# Side-chain replacements in a nanobody against a stress-response A/B barrel protein

The target is a stress-response A/B barrel domain-containing protein from an unclassified Polynucleobacter, possibly one domain of it: MKSTVANVAGYHHVSIYQLLPTALGASRTENTVKLRNWLNQIVANSPEIIGFELIQGNDSSDSANNILMRVVYRNTDGLAKTRSNPEHQKMMAWFSQVSDSKRMNVDYWVSA

The starting binder is a nanobody (VHH) of 112 residues: EVQLVESGGGLVQAGGSLRLSCVASGINISRLDLAWYRQPPGNERDWVATIDEGSTDYADSVKGRFTVSRDNAKNTLYLQMNSLEPEDTATYYCWDDFLEIWGQGTLVTVSS

The site on the target combines a helical surface (including Arg83, Gln89, Met92, Ala93, Phe95 and Ser96), strand residues His13 and Tyr17, and a loop carrying Ser99, Ser101, Lys102 and Arg103. The nanobody initially meets it through CDR3 residues 97 to 100, with further contacts from CDR1, CDR2 and framework Val2. Numbering is sequential along each chain and follows no antibody scheme.

All structures and binding outcomes here are computed, and none is measured. Each step modifies the parent, meaning the best design up to that point.

## 1. D97H and F98I

The variant carrying D97H and F98I is predicted to bind worse than the parent. In the parent's CDR3, Asp97 forms a salt bridge and a backbone hydrogen bond with target Arg103, while Phe98 lies against target Tyr17, Met92, Phe95 and Ser96. Histidine removes the negative charge and isoleucine the aromatic ring. The variant cannot be placed reliably, and either loss could be responsible.

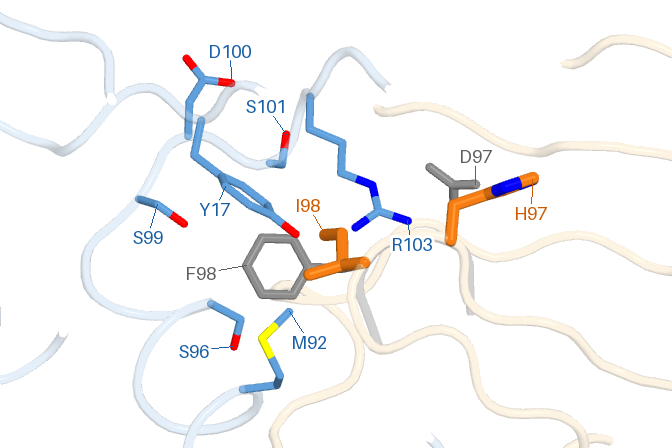
D97H and F98I overlaid on the parent's pose near target Tyr17, Met92 and Arg103, with old side chains gray, new ones orange and target residues blue. In every panel, a dashed line is a polar contact in that particular model; the text counts only contacts that most of the models share.

## 2. D52K and I101L

As a result of D52K and I101L, predicted affinity increases greatly. CDR2 Asp52 gives up its salt bridge with target Lys102, and the new lysine has no persistent contact. In CDR3, Ile101 grazes target Arg83 and Gln89, whereas leucine grazes only Gln89. Elsewhere, binder Arg31 gains a backbone hydrogen bond to Lys102, and Phe98 comes to rest against that lysine. A better fit to the target loop may explain the gain, although neither replacement can be credited separately. Both are carried forward.

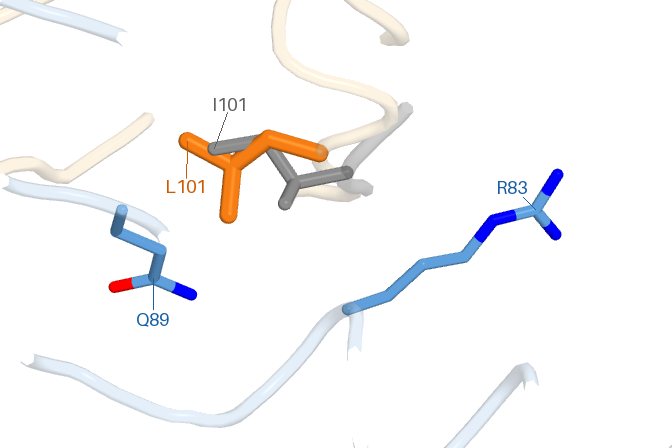
I101L beside target Arg83 and Gln89.

## 3. L32D and D97Y

With L32D and D97Y, the modelled grip on the target is far looser than before. The parent's CDR1 Leu32 only brushes target Ser101 and Lys102, and aspartate puts a charge in its place. Tyrosine at binder position 97 is bulky and cannot form the salt bridge with Arg103. Loss of that pairing is a plausible cause, but no dependable pose emerges and the two effects are confounded.

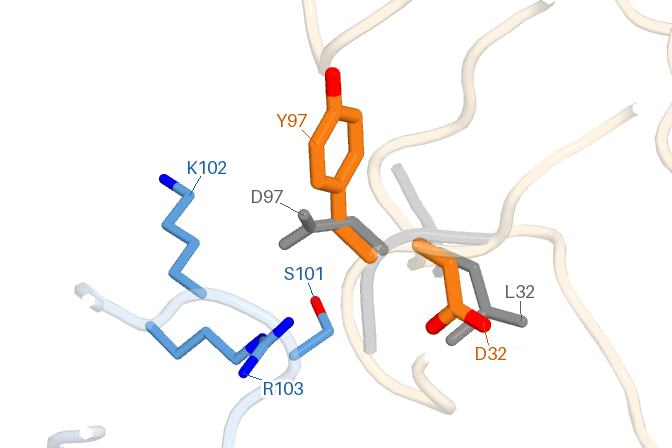
L32D and D97Y with target Ser101, Lys102 and Arg103.

## 4. F98H

Evaluated alone, F98H is predicted to bind much more weakly than the parent. Binder Phe98 now spans target Tyr17, Met92, Phe95, Ser96, Ser101 and Lys102. Histidine retains a flat ring, but a smaller and more polar one, and the variant has no well-defined binding mode. Aromatic character by itself appears insufficient for this partly hydrophobic patch.

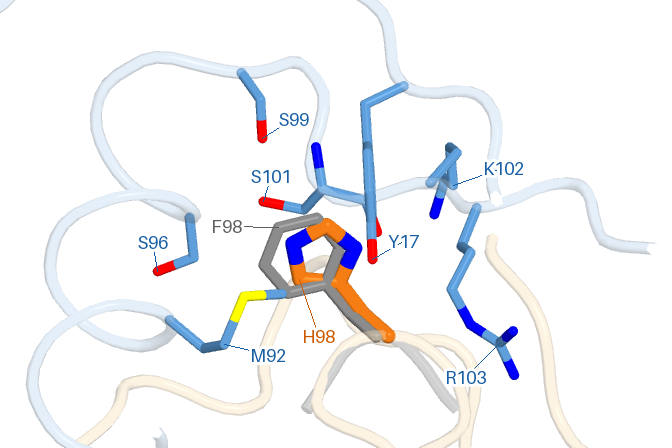
F98H overlaid on the parent's pose among target Tyr17, Met92, Ser96 and Lys102.

## 5. F98N and L101S

The combined F98N and L101S change hurts predicted binding severely. Both replacements exchange a hydrophobic CDR3 side chain for a smaller polar one, and the complex becomes uncertain. Binder Leu101 has only marginal contact with target Gln89, so the extensive packing of Phe98 seems the greater loss, though this pair does not isolate it.

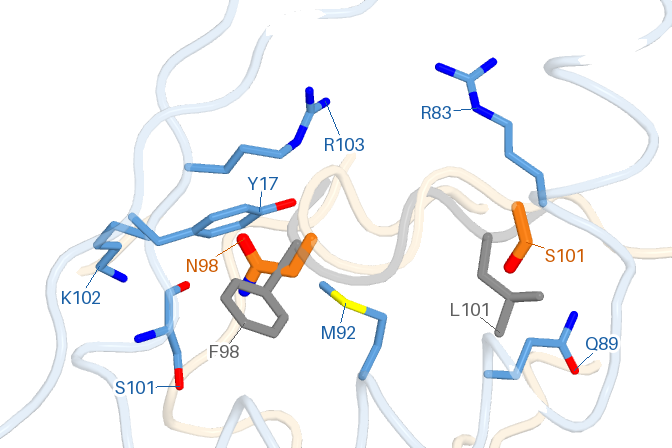
F98N and L101S overlaid on the parent's pose near target Tyr17, Gln89 and Met92.

## 6. L99V

The next replacement is L99V, and the resulting nanobody is predicted to be a tighter binder than the parent. CDR3 Leu99 rests on target Met92, while valine reaches both Met92 and Gln89. The shorter, β-branched side chain remains hydrophobic and may sit more snugly against the helix. Val99 joins Lys52 and Leu101 in the parent.

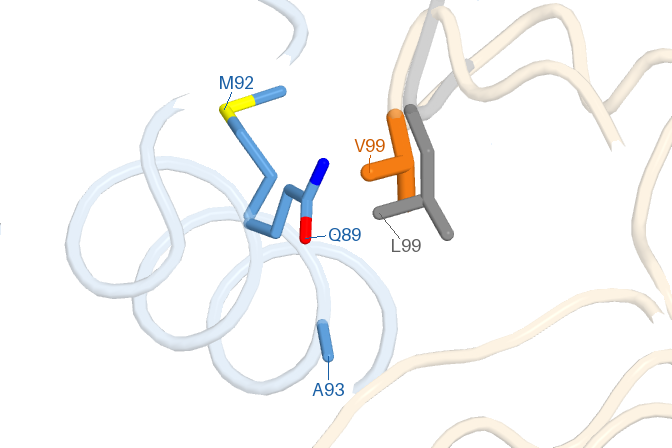
L99V against target Gln89, Met92 and Ala93.

## 7. W95R and E100D

The W95R and E100D variant is expected to bind far worse. The parent's Glu100 hydrogen-bonds to target His13 and forms salt bridges with Arg83 and Arg103, both lightly touched by binder Trp95. Aspartate keeps the charge but shortens its reach, while the new arginine adds positive charge near an already basic patch. Either could disrupt this network, and no trustworthy pose is available to distinguish them.

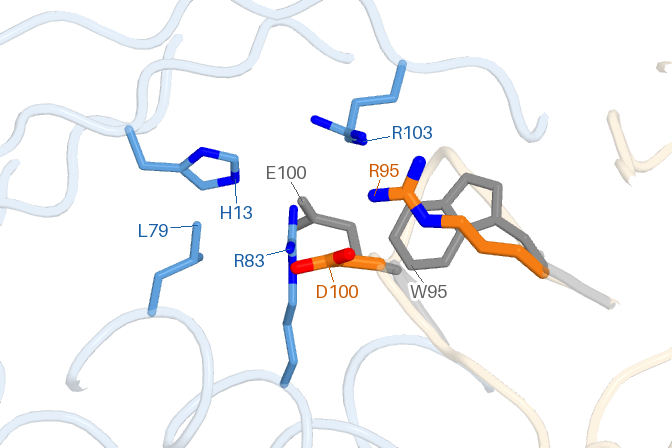
W95R and E100D overlaid on the parent's pose near target His13, Arg83 and Arg103.

## 8. F98K

Following F98K, computed affinity decreases sharply. The patch under binder Phe98, which in this parent also includes target Ser99, is offered a flexible charged chain in place of a broad nonpolar face. The variant finds no convincing placement. Lost packing is the likely cause, perhaps compounded by the nearby positive charges of target Lys102 and Arg103.

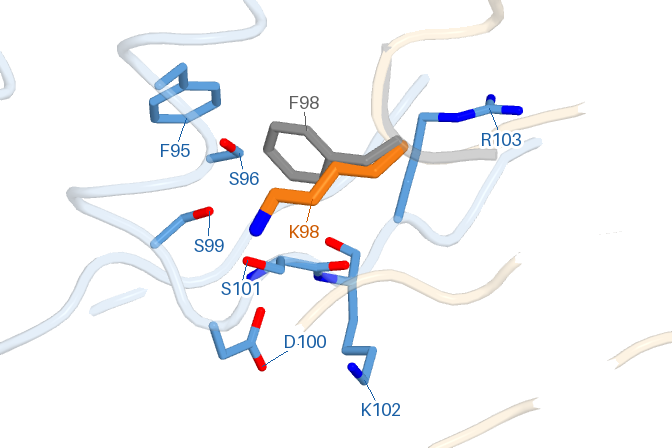
F98K overlaid on the parent's pose beside target Phe95, Ser96, Lys102 and Arg103.

## 9. E53P

The E53P variant's predicted grip is about the same as before. CDR2 Glu53 forms a salt bridge with target Lys102 in the parent, whereas proline makes no lasting contact. Binder Asp33 and Phe98 also lose their contacts with Lys102, and the backbone hydrogen bond of Arg31 shifts from Lys102 to target Ser101. The interactions around this lysine thus seem dispensable, possibly because exposed salt bridges contribute little. The parent keeps Glu53.

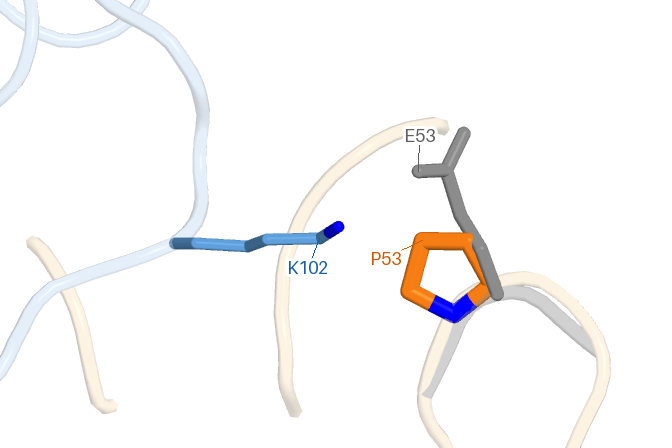
E53P beside target Lys102.

## 10. D57N

On evaluation, D57N is predicted to bind about as strongly as the parent. Neither aspartate nor asparagine at this CDR2 position engages the target consistently, so removing the charge has little apparent consequence. The replacement is not retained.

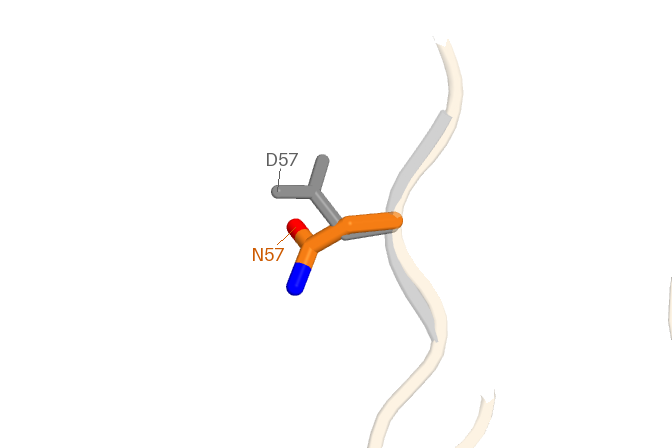
D57N, with no target residue close enough to be drawn.

## 11. D97E and L101F

Together, D97E and L101F hurt modelled binding greatly. Binder Glu97 keeps the backbone hydrogen bond to target Arg103 but loses the salt bridge, despite having the same charge as aspartate. Phe101 makes fuller contact with target Gln89 than leucine does. Binder Arg31, Asp33 and Glu53 lose their bonds to Lys102, although similar losses are tolerated in step 9. A misplaced carboxylate or a pose shifted by the larger ring is therefore the more plausible explanation.

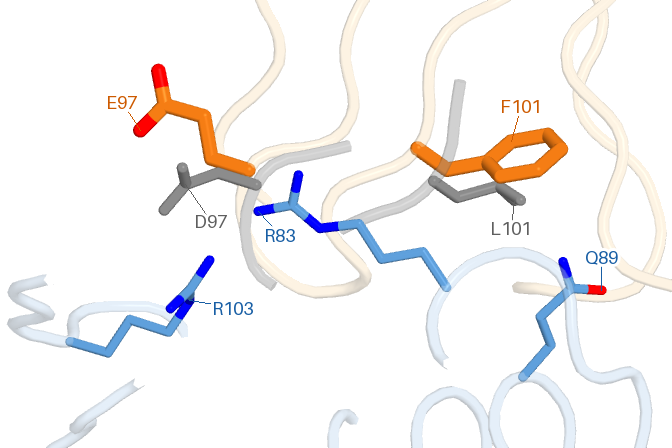
D97E and L101F with target Arg83, Gln89 and Arg103.

## 12. V99R

When the replacement is V99R, the result is predicted to be a far looser binder. The parent's Val99 fits against target Gln89 and Met92, and with arginine the binding mode is left unresolved. Since leucine is accommodated here and valine is preferred, the position appears to suit a compact hydrophobic group better than a long charged one.

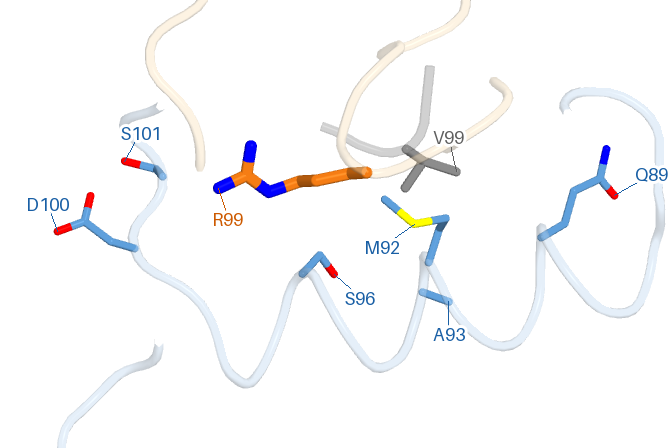
V99R near target Gln89, Met92, Ala93 and Ser96.

## 13. F98I

The F98I variant is predicted to bind far worse than the parent. This isolates one replacement from step 1, now in a different background, and again no reliable complex is obtained. Isoleucine is hydrophobic, but probably cannot cover the surface from target Tyr17 and Met92 to the loop as the phenyl ring does.

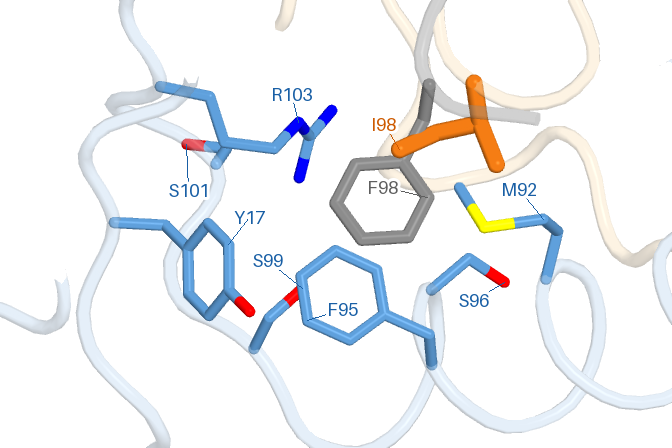
F98I overlooking target Tyr17, Met92, Phe95 and Ser96.

## 14. E100R

As a result of E100R, expected affinity decreases. Binder Arg100 still lies against target Arg83, but the hydrogen bond to His13 and both salt bridges are gone, leaving a positive charge close to Arg83 and Arg103. Binder Phe98 gains a backbone hydrogen bond to Arg103, while Arg31, Asp33 and Glu53 release Lys102. The exchange of attraction for repulsion readily accounts for the decline.

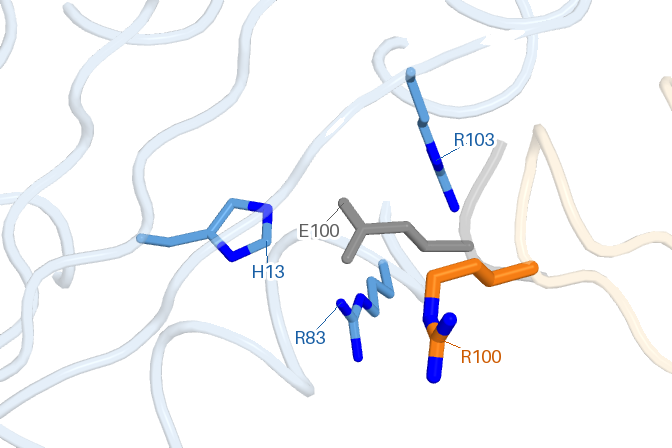
E100R among target His13, Arg83 and Arg103.

## 15. F98V

With F98V, the computed grip is much looser than before. Valine offers even less surface than isoleucine to the patch around target Met92, Phe95 and Ser96, and the variant cannot be positioned with confidence. The side chain that suits binder position 99 thus appears too small one residue earlier.

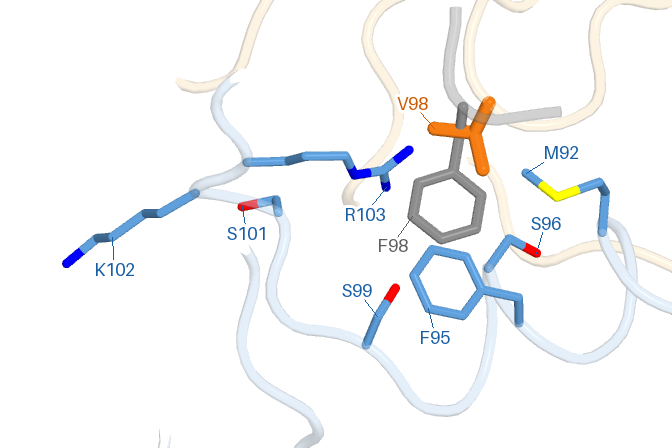
F98V near target Met92, Phe95, Ser96 and Ser101.

## 16. L32H

Evaluated against the parent, L32H is predicted to bind much more strongly. CDR1 Leu32 skims target Ser96 and Ser101, and histidine adds only a light touch on Lys102. Meanwhile, binder Arg31 loses its hydrogen bond to the backbone of target Ser99, and Val99 no longer rests on Gln89. These contacts do not explain so large a gain, though a polar ring may suit the serine-rich surface or alter the shape of CDR1. His32 is retained.

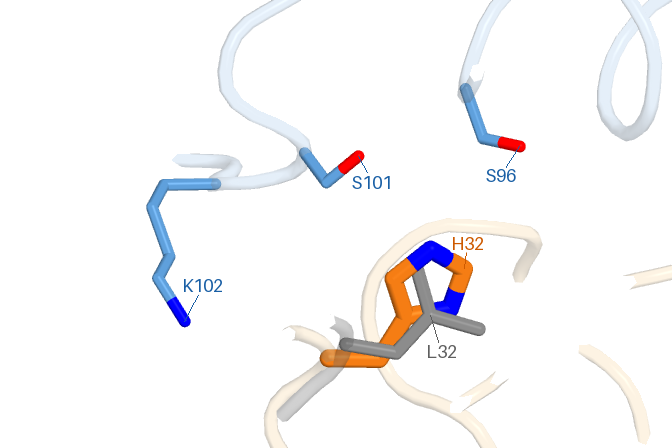
L32H beside target Ser96, Ser101 and Lys102.

## The resulting design

The best design overall carries L32H, D52K, L99V and I101L: EVQLVESGGGLVQAGGSLRLSCVASGINISRHDLAWYRQPPGNERDWVATIKEGSTDYADSVKGRFTVSRDNAKNTLYLQMNSLEPEDTATYYCWDDFVELWGQGTLVTVSS

It is predicted to bind far better than the starting nanobody, and its interface is modelled with confidence.

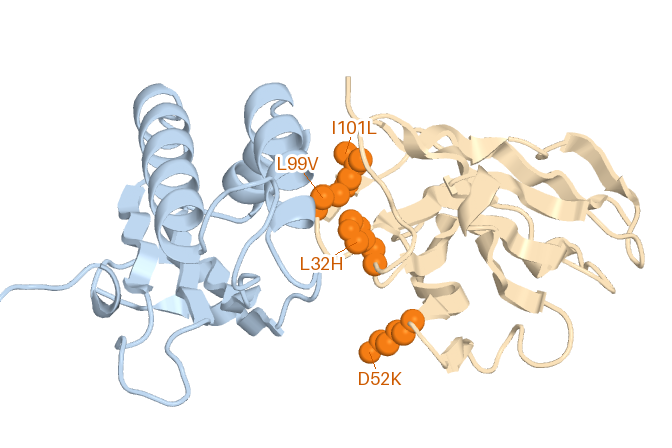
The whole final complex, with the target pale blue, the binder pale orange and side chains that differ from the start as orange spheres.

## What the target asks of a binder

The predictions favor an interface carried by CDR3. Binder position 98 calls for a large nonpolar ring across target Tyr17, Met92, Phe95 and Ser96, with phenylalanine outperforming every alternative tried. Position 99 suits a compact valine against Met92. Glu100 supplies negative charge between target Arg83 and Arg103 and a hydrogen bond to His13. Asp97 also pairs with Arg103, although the evidence for keeping it comes entirely from double replacements.

At the periphery, the predictions favor histidine at binder position 32 and the combination of Lys52 with Leu101. Positions 53 and 57 tolerate the replacements tried, and individual salt bridges to target Lys102 appear optional. The changes to avoid are smaller or polar side chains at binder position 98, positive charge at positions 98 to 100, and, more tentatively, altering the length of the acidic side chains that face the target's arginines.